# Nanobody edits along a strand of a FecR domain protein

This site on a FecR protein domain-containing protein from unclassified Acidobacteriota posed a mixed chemical problem. Exposed strand backbone and hydrophobic side chains lay among polar and charged groups, so a binder had to cover the greasy surface while replacing the hydrogen bonds that the polar groups would otherwise make with water.

Target sequence: MTSIQPATVPSAAVLSTWQSHTWDNGISLTQVSALDRVFVRTRNSLYEIIVSSPASGDVLVRGGEFFPEFTSARVAGATLGGSFLKLRSIHVGFRLELSLGQSFVLTSPVERIDVATDVSVSG

Starting nanobody (VHH): QVQLQESGGGLVQAGGSLRLSCAASGGISGIQAMAWFRQAPGKAREFAAGIRLKTGYTDYEDSVKGRFTISRDNAKNTMYLQMNSLKPEDTAVYYCAASRTVSEDRDFRESGFSYWGKGTQVTVSS

Computed backbone of the complex, before any changes:
Amino acid sequence: MTSIQPATVPSAAVLSTWQSHTWDNGISLTQVSALDRVFVRTRNSLYEIIVSSPASGDVLVRGGEFFPEFTSARVAGATLGGSFLKLRSIHVGFRLELSLGQSFVLTSPVERIDVATDVSVSG
Amino acid sequence: QVQLQESGGGLVQAGGSLRLSCAASGGISGIQAMAWFRQAPGKAREFAAGIRLKTGYTDYEDSVKGRFTISRDNAKNTMYLQMNSLKPEDTAVYYCAASRTVSEDRDFRESGFSYWGKGTQVTVSS
């Protein structure tokens, strides 16, 4: 299980701070395998994410008040709540945005990310 | 596109009541939250009341708590703000706002709303 810890987060999402941020305290879903489990602890909740399609960011998500059962969603990306979005990724210190058709869920800031590879299922 | 139309504003004496309406039309099926913001002369626009449409969760700015009630009629796609015990400091343009996003923080931050009405004037005379 891989844990990702906090780092420097911009105080505001403007073009200069967004472009200069190093993006090394998170994961891109394109870099994980299908059926990997990603546990995302936010200030207020814990989400279990099963990656259905790494390329598109399609997932099954359970947790928090929004997902009492595993629900199909897409990881839209990491954001500070404004117009800038780091696509298909989850980063400590940023909010996670999930899309559900025409609707969106925006988490509280992500505090911890744990990635578990499901070797026992594939083995 | 979501379109929002406010109505019900006007002039009222202190201690009186008004009911504001916000009719929503267009592609409204994905709207998750609605809110009222207000802007007094010379001041920044501020949150007044908000509602999450799925759960019915509501929240209010402290100065209106107990006097204002937000509600929604799902059959008419209309949100209401019942304003009682009005004070001169409630004088403002009141804006209806809507969002396709629900936030875990249970806040109604202005930046989280993508759709806005043109506002309706409420004037409370002393």

All structures and binding outcomes here were predicted by computation, and none came from an assay. Residues are numbered sequentially along each chain, not by an antibody scheme.

At the start, the nanobody's third binding loop, CDR3, paired backbone to backbone with target Phe104 and Leu106, while CDR1 and CDR2 added flanking contacts. Each trial edited the best design so far.

## 1. S103Q

Binder Ser103, in CDR3, only grazed target Phe66, Arg95 and Leu106. Predicted binding to the target under S103Q was impaired, and the edit was dropped. The glutamine packed against target Leu106, an added contact that did not explain the loss.

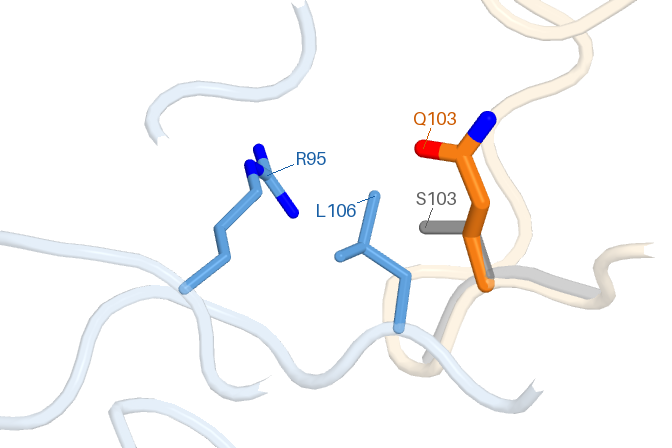
S103Q near target Arg95 and Leu106, with the old side chain gray, the new one orange and target residues blue. Each close-up shows one of several predicted models, with close polar atoms joined by dashes; the text follows the consensus of the predictions, so the two can differ.

## 2. T101E

Binder Thr101, in CDR3, rested against target Phe104. The T101E edit left predicted affinity about the same and was not kept. The glutamate touched target Phe104 and Leu106 but came near target Glu97, so charge repulsion may have offset the extra packing.

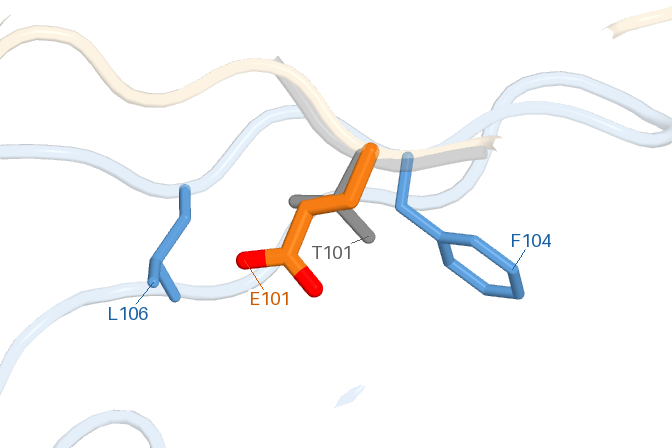
T101E beside target Phe104 and Leu106.

## 3. R100L/R106S

In CDR3, binder Arg100 hydrogen-bonded to target Gln102 and paired with the backbone of target Phe104, while binder Arg106 formed a salt bridge with target Glu65. As modelled, R100L/R106S was a loss for binding, and both arginines stayed.

The leucine kept only the backbone pairing, and the serine made no stable contact. Losing either polar interaction could have accounted for the decline.

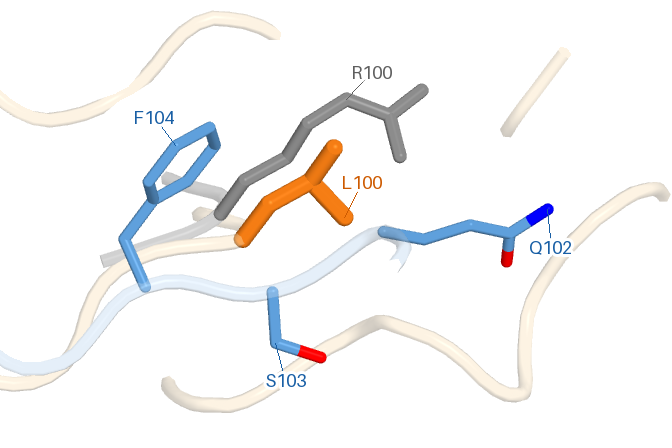
R100L with target Gln102, Ser103 and Phe104.

## 4. S103D/E104Q

Next to the lightly engaged Ser103, binder Glu104 hydrogen-bonded to target Thr42, Ser45, Tyr47 and Ser108 and to the backbone of Asn44, Ser45 and Ser108. Its own backbone paired with target Leu106. Predicted binding under S103D/E104Q was severely impaired, and the pair was discarded.

The variant could not be placed reliably on the target. Glutamine replaces a charged hydrogen-bond acceptor with a neutral amide, which probably suited this donor-rich pocket poorly, although the new aspartate may also have contributed.

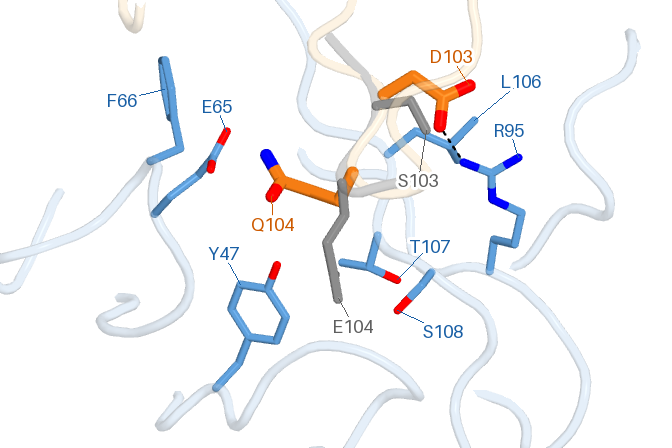
S103D/E104Q with target Tyr47, Arg95, Leu106 and Ser108 among the surrounding residues.

## 5. Q32L/R52K

Binder Gln32, in CDR1, lay against target Ser103. Binder Arg52, in CDR2, formed a salt bridge with target Glu65 and touched Phe66. The Q32L/R52K edits boosted predicted affinity for the target and were carried forward.

The leucine still met target Ser103, and the lysine kept the salt bridge without the Phe66 contact. Binder Thr55 now touched target Glu65, while binder Arg106 lost its bridge to that residue. Leucine may have been cheaper to bury than a polar amide, but neither edit was tested alone.

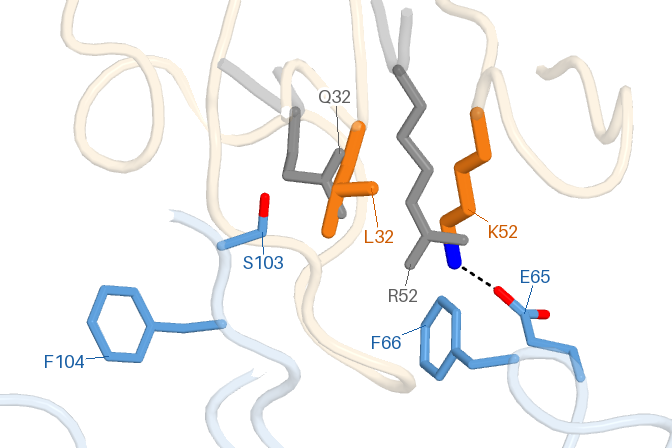
Q32L/R52K with target Glu65, Phe66, Ser103 and Phe104.

## 6. E104F/R106L

Binder Glu104 still hydrogen-bonded to target Thr42, Tyr47 and Ser108, whereas binder Arg106 now had no lasting partner. By prediction, E104F/R106L was a large loss for binding, and it was set aside.

No dependable binding geometry emerged. The phenylalanine was the likelier cause, since its bulky ring could not replace the carboxylate's hydrogen bonds.

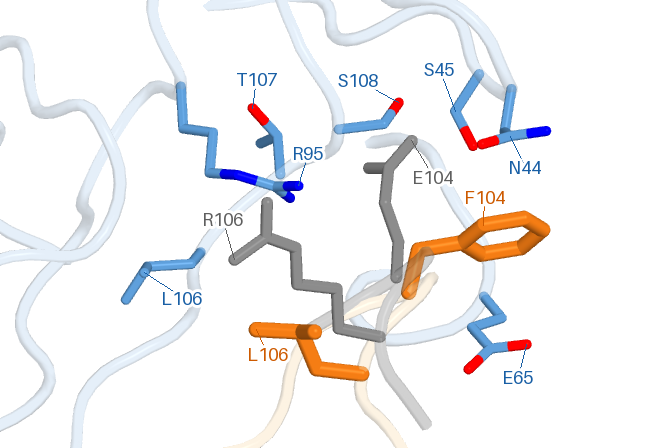
E104F/R106L with target residues including Asn44, Ser45, Glu65 and Ser108.

## 7. E104N/R106N

The same binder residues, Glu104 in the polar pocket and the unengaged Arg106, both became asparagine. Computed binding under E104N/R106N was greatly impaired, and neither edit was kept.

Binder Asn104 hydrogen-bonded to target Ser45 and touched Glu65 and Phe66, but the earlier network and the backbone pairing with target Leu106 were gone. Binder Asn106 found no regular partner. Polarity alone seemed insufficient in the pocket, perhaps because asparagine lacked both the reach and the charge of glutamate.

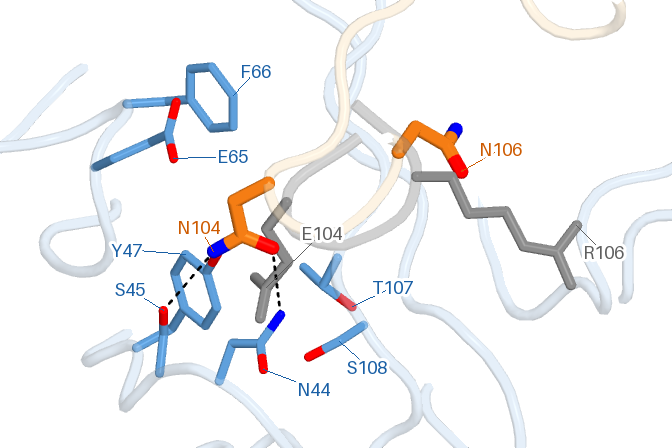
E104N/R106N with target residues including Ser45, Tyr47, Glu65 and Phe66.

## 8. G30N/V102W

Binder Gly30, in CDR1, made a backbone hydrogen bond to target Ser103. Binder Val102, in CDR3, touched target Phe66 and Val105 and paired with the backbone of Phe104 and Leu106. The G30N/V102W edits raised expected affinity and entered the best design so far.

Both positions kept their backbone bonds. The asparagine added packing and a hydrogen bond with target Gln102, and the tryptophan spread across target Glu65, Phe66 and Val105. Binder Leu32 and Lys54 also closed onto target Phe66, while binder Lys52 lost its salt bridge. Fuller burial of the hydrophobic patch plausibly helped, though this trial could not divide the credit.

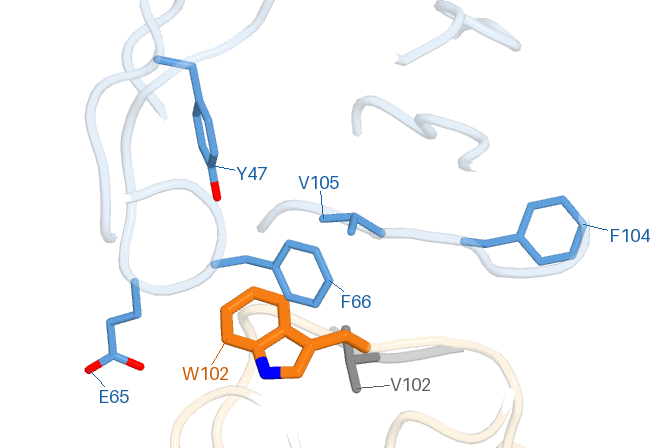
V102W with target Tyr47, Glu65, Phe66, Phe104 and Val105.

## 9. T101V/W102I

Binder Thr101 leaned on target Phe104, and binder Trp102 covered target Glu65, Phe66 and Val105. In the models, T101V/W102I was a major loss for binding, so it went no further.

The valine preserved the threonine's contact, and the isoleucine kept the backbone pairing but no longer reached target Glu65. Binder Leu32 and Lys54 came away from target Phe66. This thinner coverage probably outweighed the return of the binder's Lys52 salt bridge and the packing of its Asp105 against target Ser108.

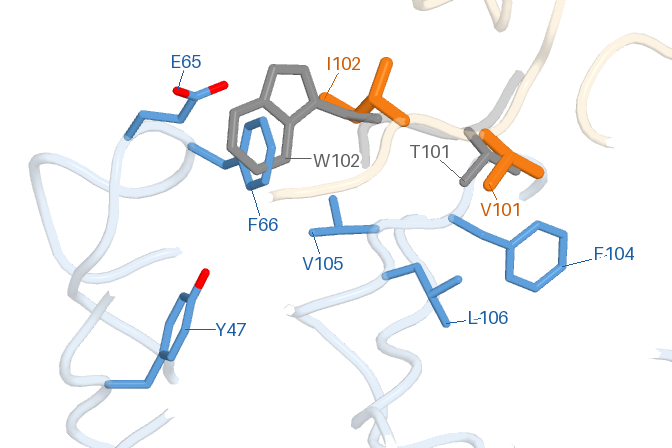
T101V/W102I with target residues including Glu65, Phe66, Phe104 and Val105.

## 10. E104K/D105Y

Binder Glu104 occupied the polar pocket, and its CDR3 neighbor Asp105 formed a salt bridge with target Arg95. Modelled binding under E104K/D105Y was badly impaired, and both acids were retained.

The variant's placement was too uncertain to assign contacts. Lysine offered a positive charge to a pocket suited to an acceptor, and tyrosine could not form the salt bridge, so both edits may have hurt.

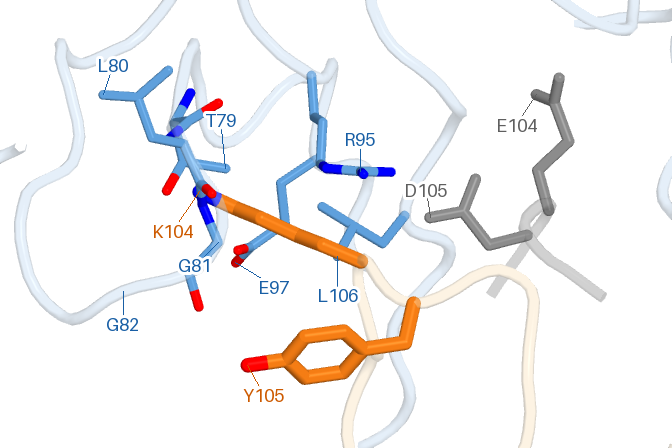
E104K/D105Y laid onto the earlier design's pose, with target residues including Arg95, Glu97 and Leu106.

## 11. T101E/S103R

Binder Thr101 contacted target Phe104, while binder Ser103 just brushed target Leu106. The T101E/S103R edits compromised predicted affinity and were dropped.

Both new side chains packed against target Leu106, but each approached a like charge: the glutamate near target Glu97, the arginine near target Arg95. Binder Asn30 also lost its hydrogen bond to target Gln102. T101E alone had been roughly neutral in an earlier background, which pointed tentatively to the arginine or the combination.

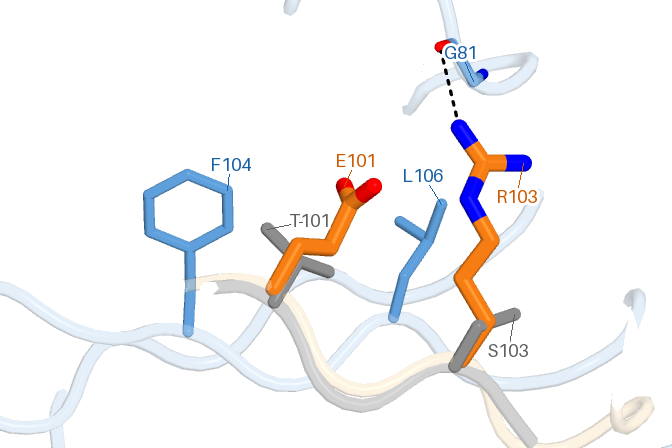
T101E/S103R with target Gly81, Phe104 and Leu106.

## 12. W102L

Binder Trp102, lying over target Glu65, Phe66 and Val105, was changed alone. As computed, W102L was a large loss for binding, and tryptophan stayed.

The leucine held the backbone pairing but packed only against target Phe66, from which binder Leu32 and Lys54 again withdrew. The binder's Lys52 salt bridge returned without rescuing the design. This single edit suggested that the broad indole ring both covered the patch and helped its neighbors settle there.

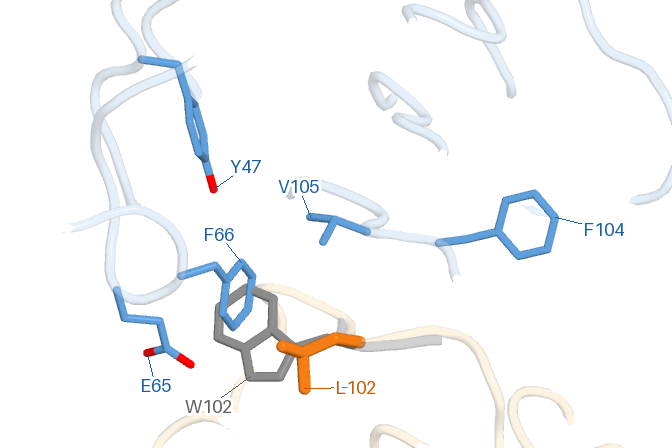
W102L with target Tyr47, Glu65, Phe66, Phe104 and Val105.

## 13. R106P

Binder Arg106, in CDR3, had no persistent contact with the target. Predicted binding under R106P was improved, and the edit was carried forward.

The proline only skimmed target Asn44, and the hydrogen bond to target Gln102 passed from binder Asn30 to binder Arg100. These contacts hardly explained the gain. Proline restricts backbone motion and may have steadied the loop in its bound shape.

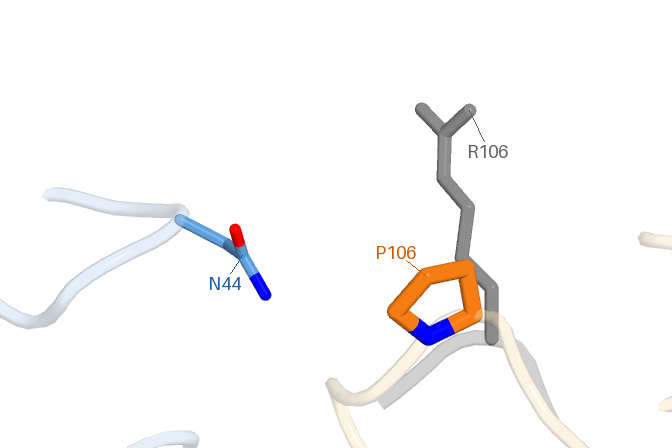
R106P beside target Asn44.

## 14. L32I/E104R

Binder Leu32 touched target Phe66 and Ser103, and binder Glu104 maintained its hydrogen-bond network. The L32I/E104R edits sharply reduced expected affinity and were discarded.

No trustworthy arrangement of the complex was obtained. Arginine, a long cationic donor, probably mismatched the pocket, although a cost from the isoleucine could not be excluded.

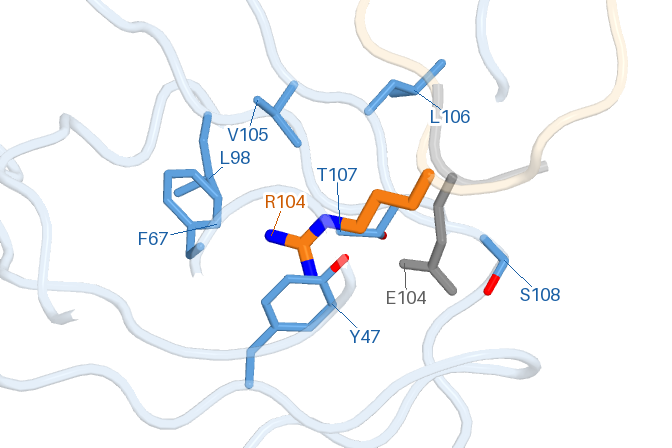
E104R laid onto the earlier design's pose, with target residues including Tyr47, Leu106, Thr107 and Ser108.

## 15. K54W/T101M

Binder Lys54, in CDR2, rested on target Phe66, and binder Thr101 on target Phe104. Going by the prediction, K54W/T101M was a loss for binding, and neither edit was adopted.

The tryptophan kept the contact with target Phe66 and hydrogen-bonded to its backbone, while the methionine reached target Glu97, Phe104 and Leu106. These richer contacts left the decline unexplained.

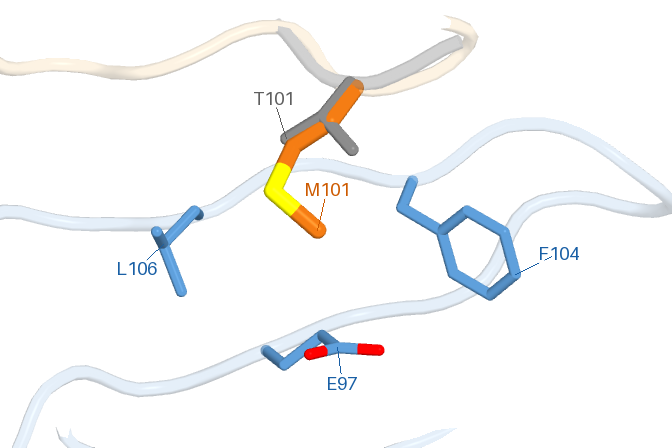
T101M with target Glu97, Phe104 and Leu106.

## 16. L32P

Binder Leu32 sat against target Phe66 and Ser103. Computed binding under L32P was strongly impaired, and leucine was retained.

The proline made only a glancing contact with target Ser103. Binder Asn30 lost its hold on target Gln102 and Ser103, and binder Arg100 lost its hydrogen bond to target Gln102 while gaining packing against Phe104. Besides removing hydrophobic contact, the rigid proline probably distorted CDR1.

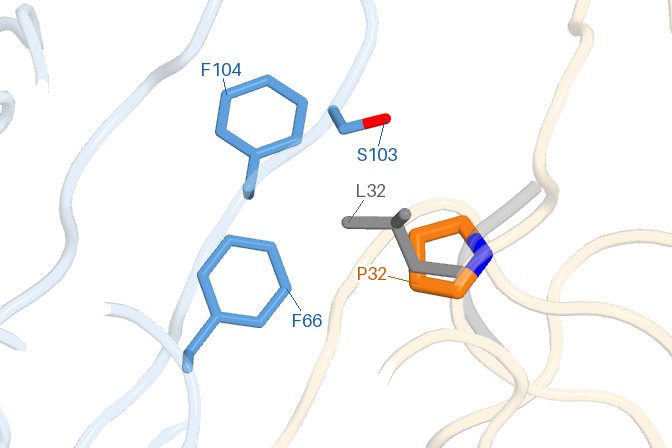
L32P with target Phe66, Ser103 and Phe104.

## 17. L32S/W102L

Binder Leu32 and Trp102 shared target Phe66, with the former also touching target Ser103 and the latter target Glu65 and Val105. The L32S/W102L edits heavily compromised predicted affinity and were not kept.

The serine had no consistent contact. The new leucine retained the backbone pairing and touched target Phe66 and Val105, but neither it nor binder Thr55 packed against target Glu65. Reduced coverage was the likely cause, though W102L alone had been so costly that the serine's share was unclear.

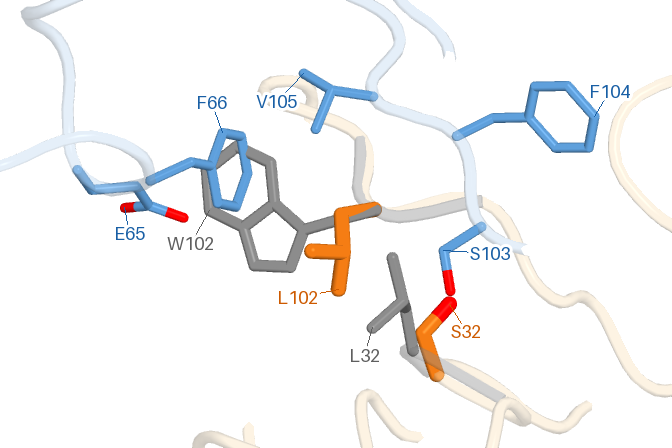
L32S/W102L with target Glu65, Phe66, Ser103, Phe104 and Val105.

## The resulting design

The best design overall came from trial 13 and carried G30N/Q32L/R52K/V102W/R106P. It was predicted to bind far better than the starting nanobody, and its interface was modelled with confidence.

Final sequence: QVQLQESGGGLVQAGGSLRLSCAASGGISNILAMAWFRQAPGKAREFAAGIKLKTGYTDYEDSVKGRFTISRDNAKNTMYLQMNSLKPEDTAVYYCAASRTWSEDPDFRESGFSYWGKGTQVTVSS

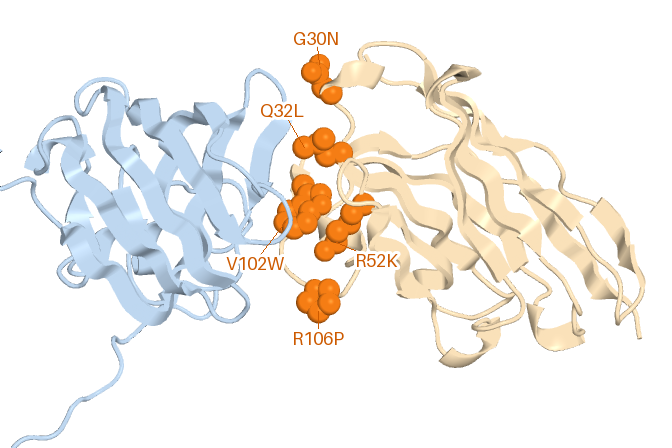
The whole final complex, with the target pale blue, the binder pale orange and side chains that differ from the start as orange spheres.

## What the target wanted from a binder

The predictions favored a CDR3 paired with the backbone of target Phe104 and Leu106 and anchored by contrasting side chains. Glutamate at binder position 104 supplied the charge and reach for the pocket formed by target Thr42, Asn44, Ser45, Tyr47 and Ser108. Every variant replacing it fared far worse, although each carried a second edit. Tryptophan at binder position 102 covered target Glu65, Phe66 and Val105, with binder Leu32 and Lys54 helping to enclose Phe66.

Around these anchors, the favored binder placed Asn30 and Arg100 at target Gln102, Thr101 on target Phe104, Thr55 against target Glu65, and an acidic Asp105 opposite target Arg95. It kept a small serine at position 103 and did better with proline than arginine at 106.

The predictions argued against neutral or positive residues at binder position 104, smaller aliphatic residues at 102, proline at 32 and long side chains at 103. They also suggested caution with like charges near target Arg95 and Glu97, and with adding bulk merely to gain contacts.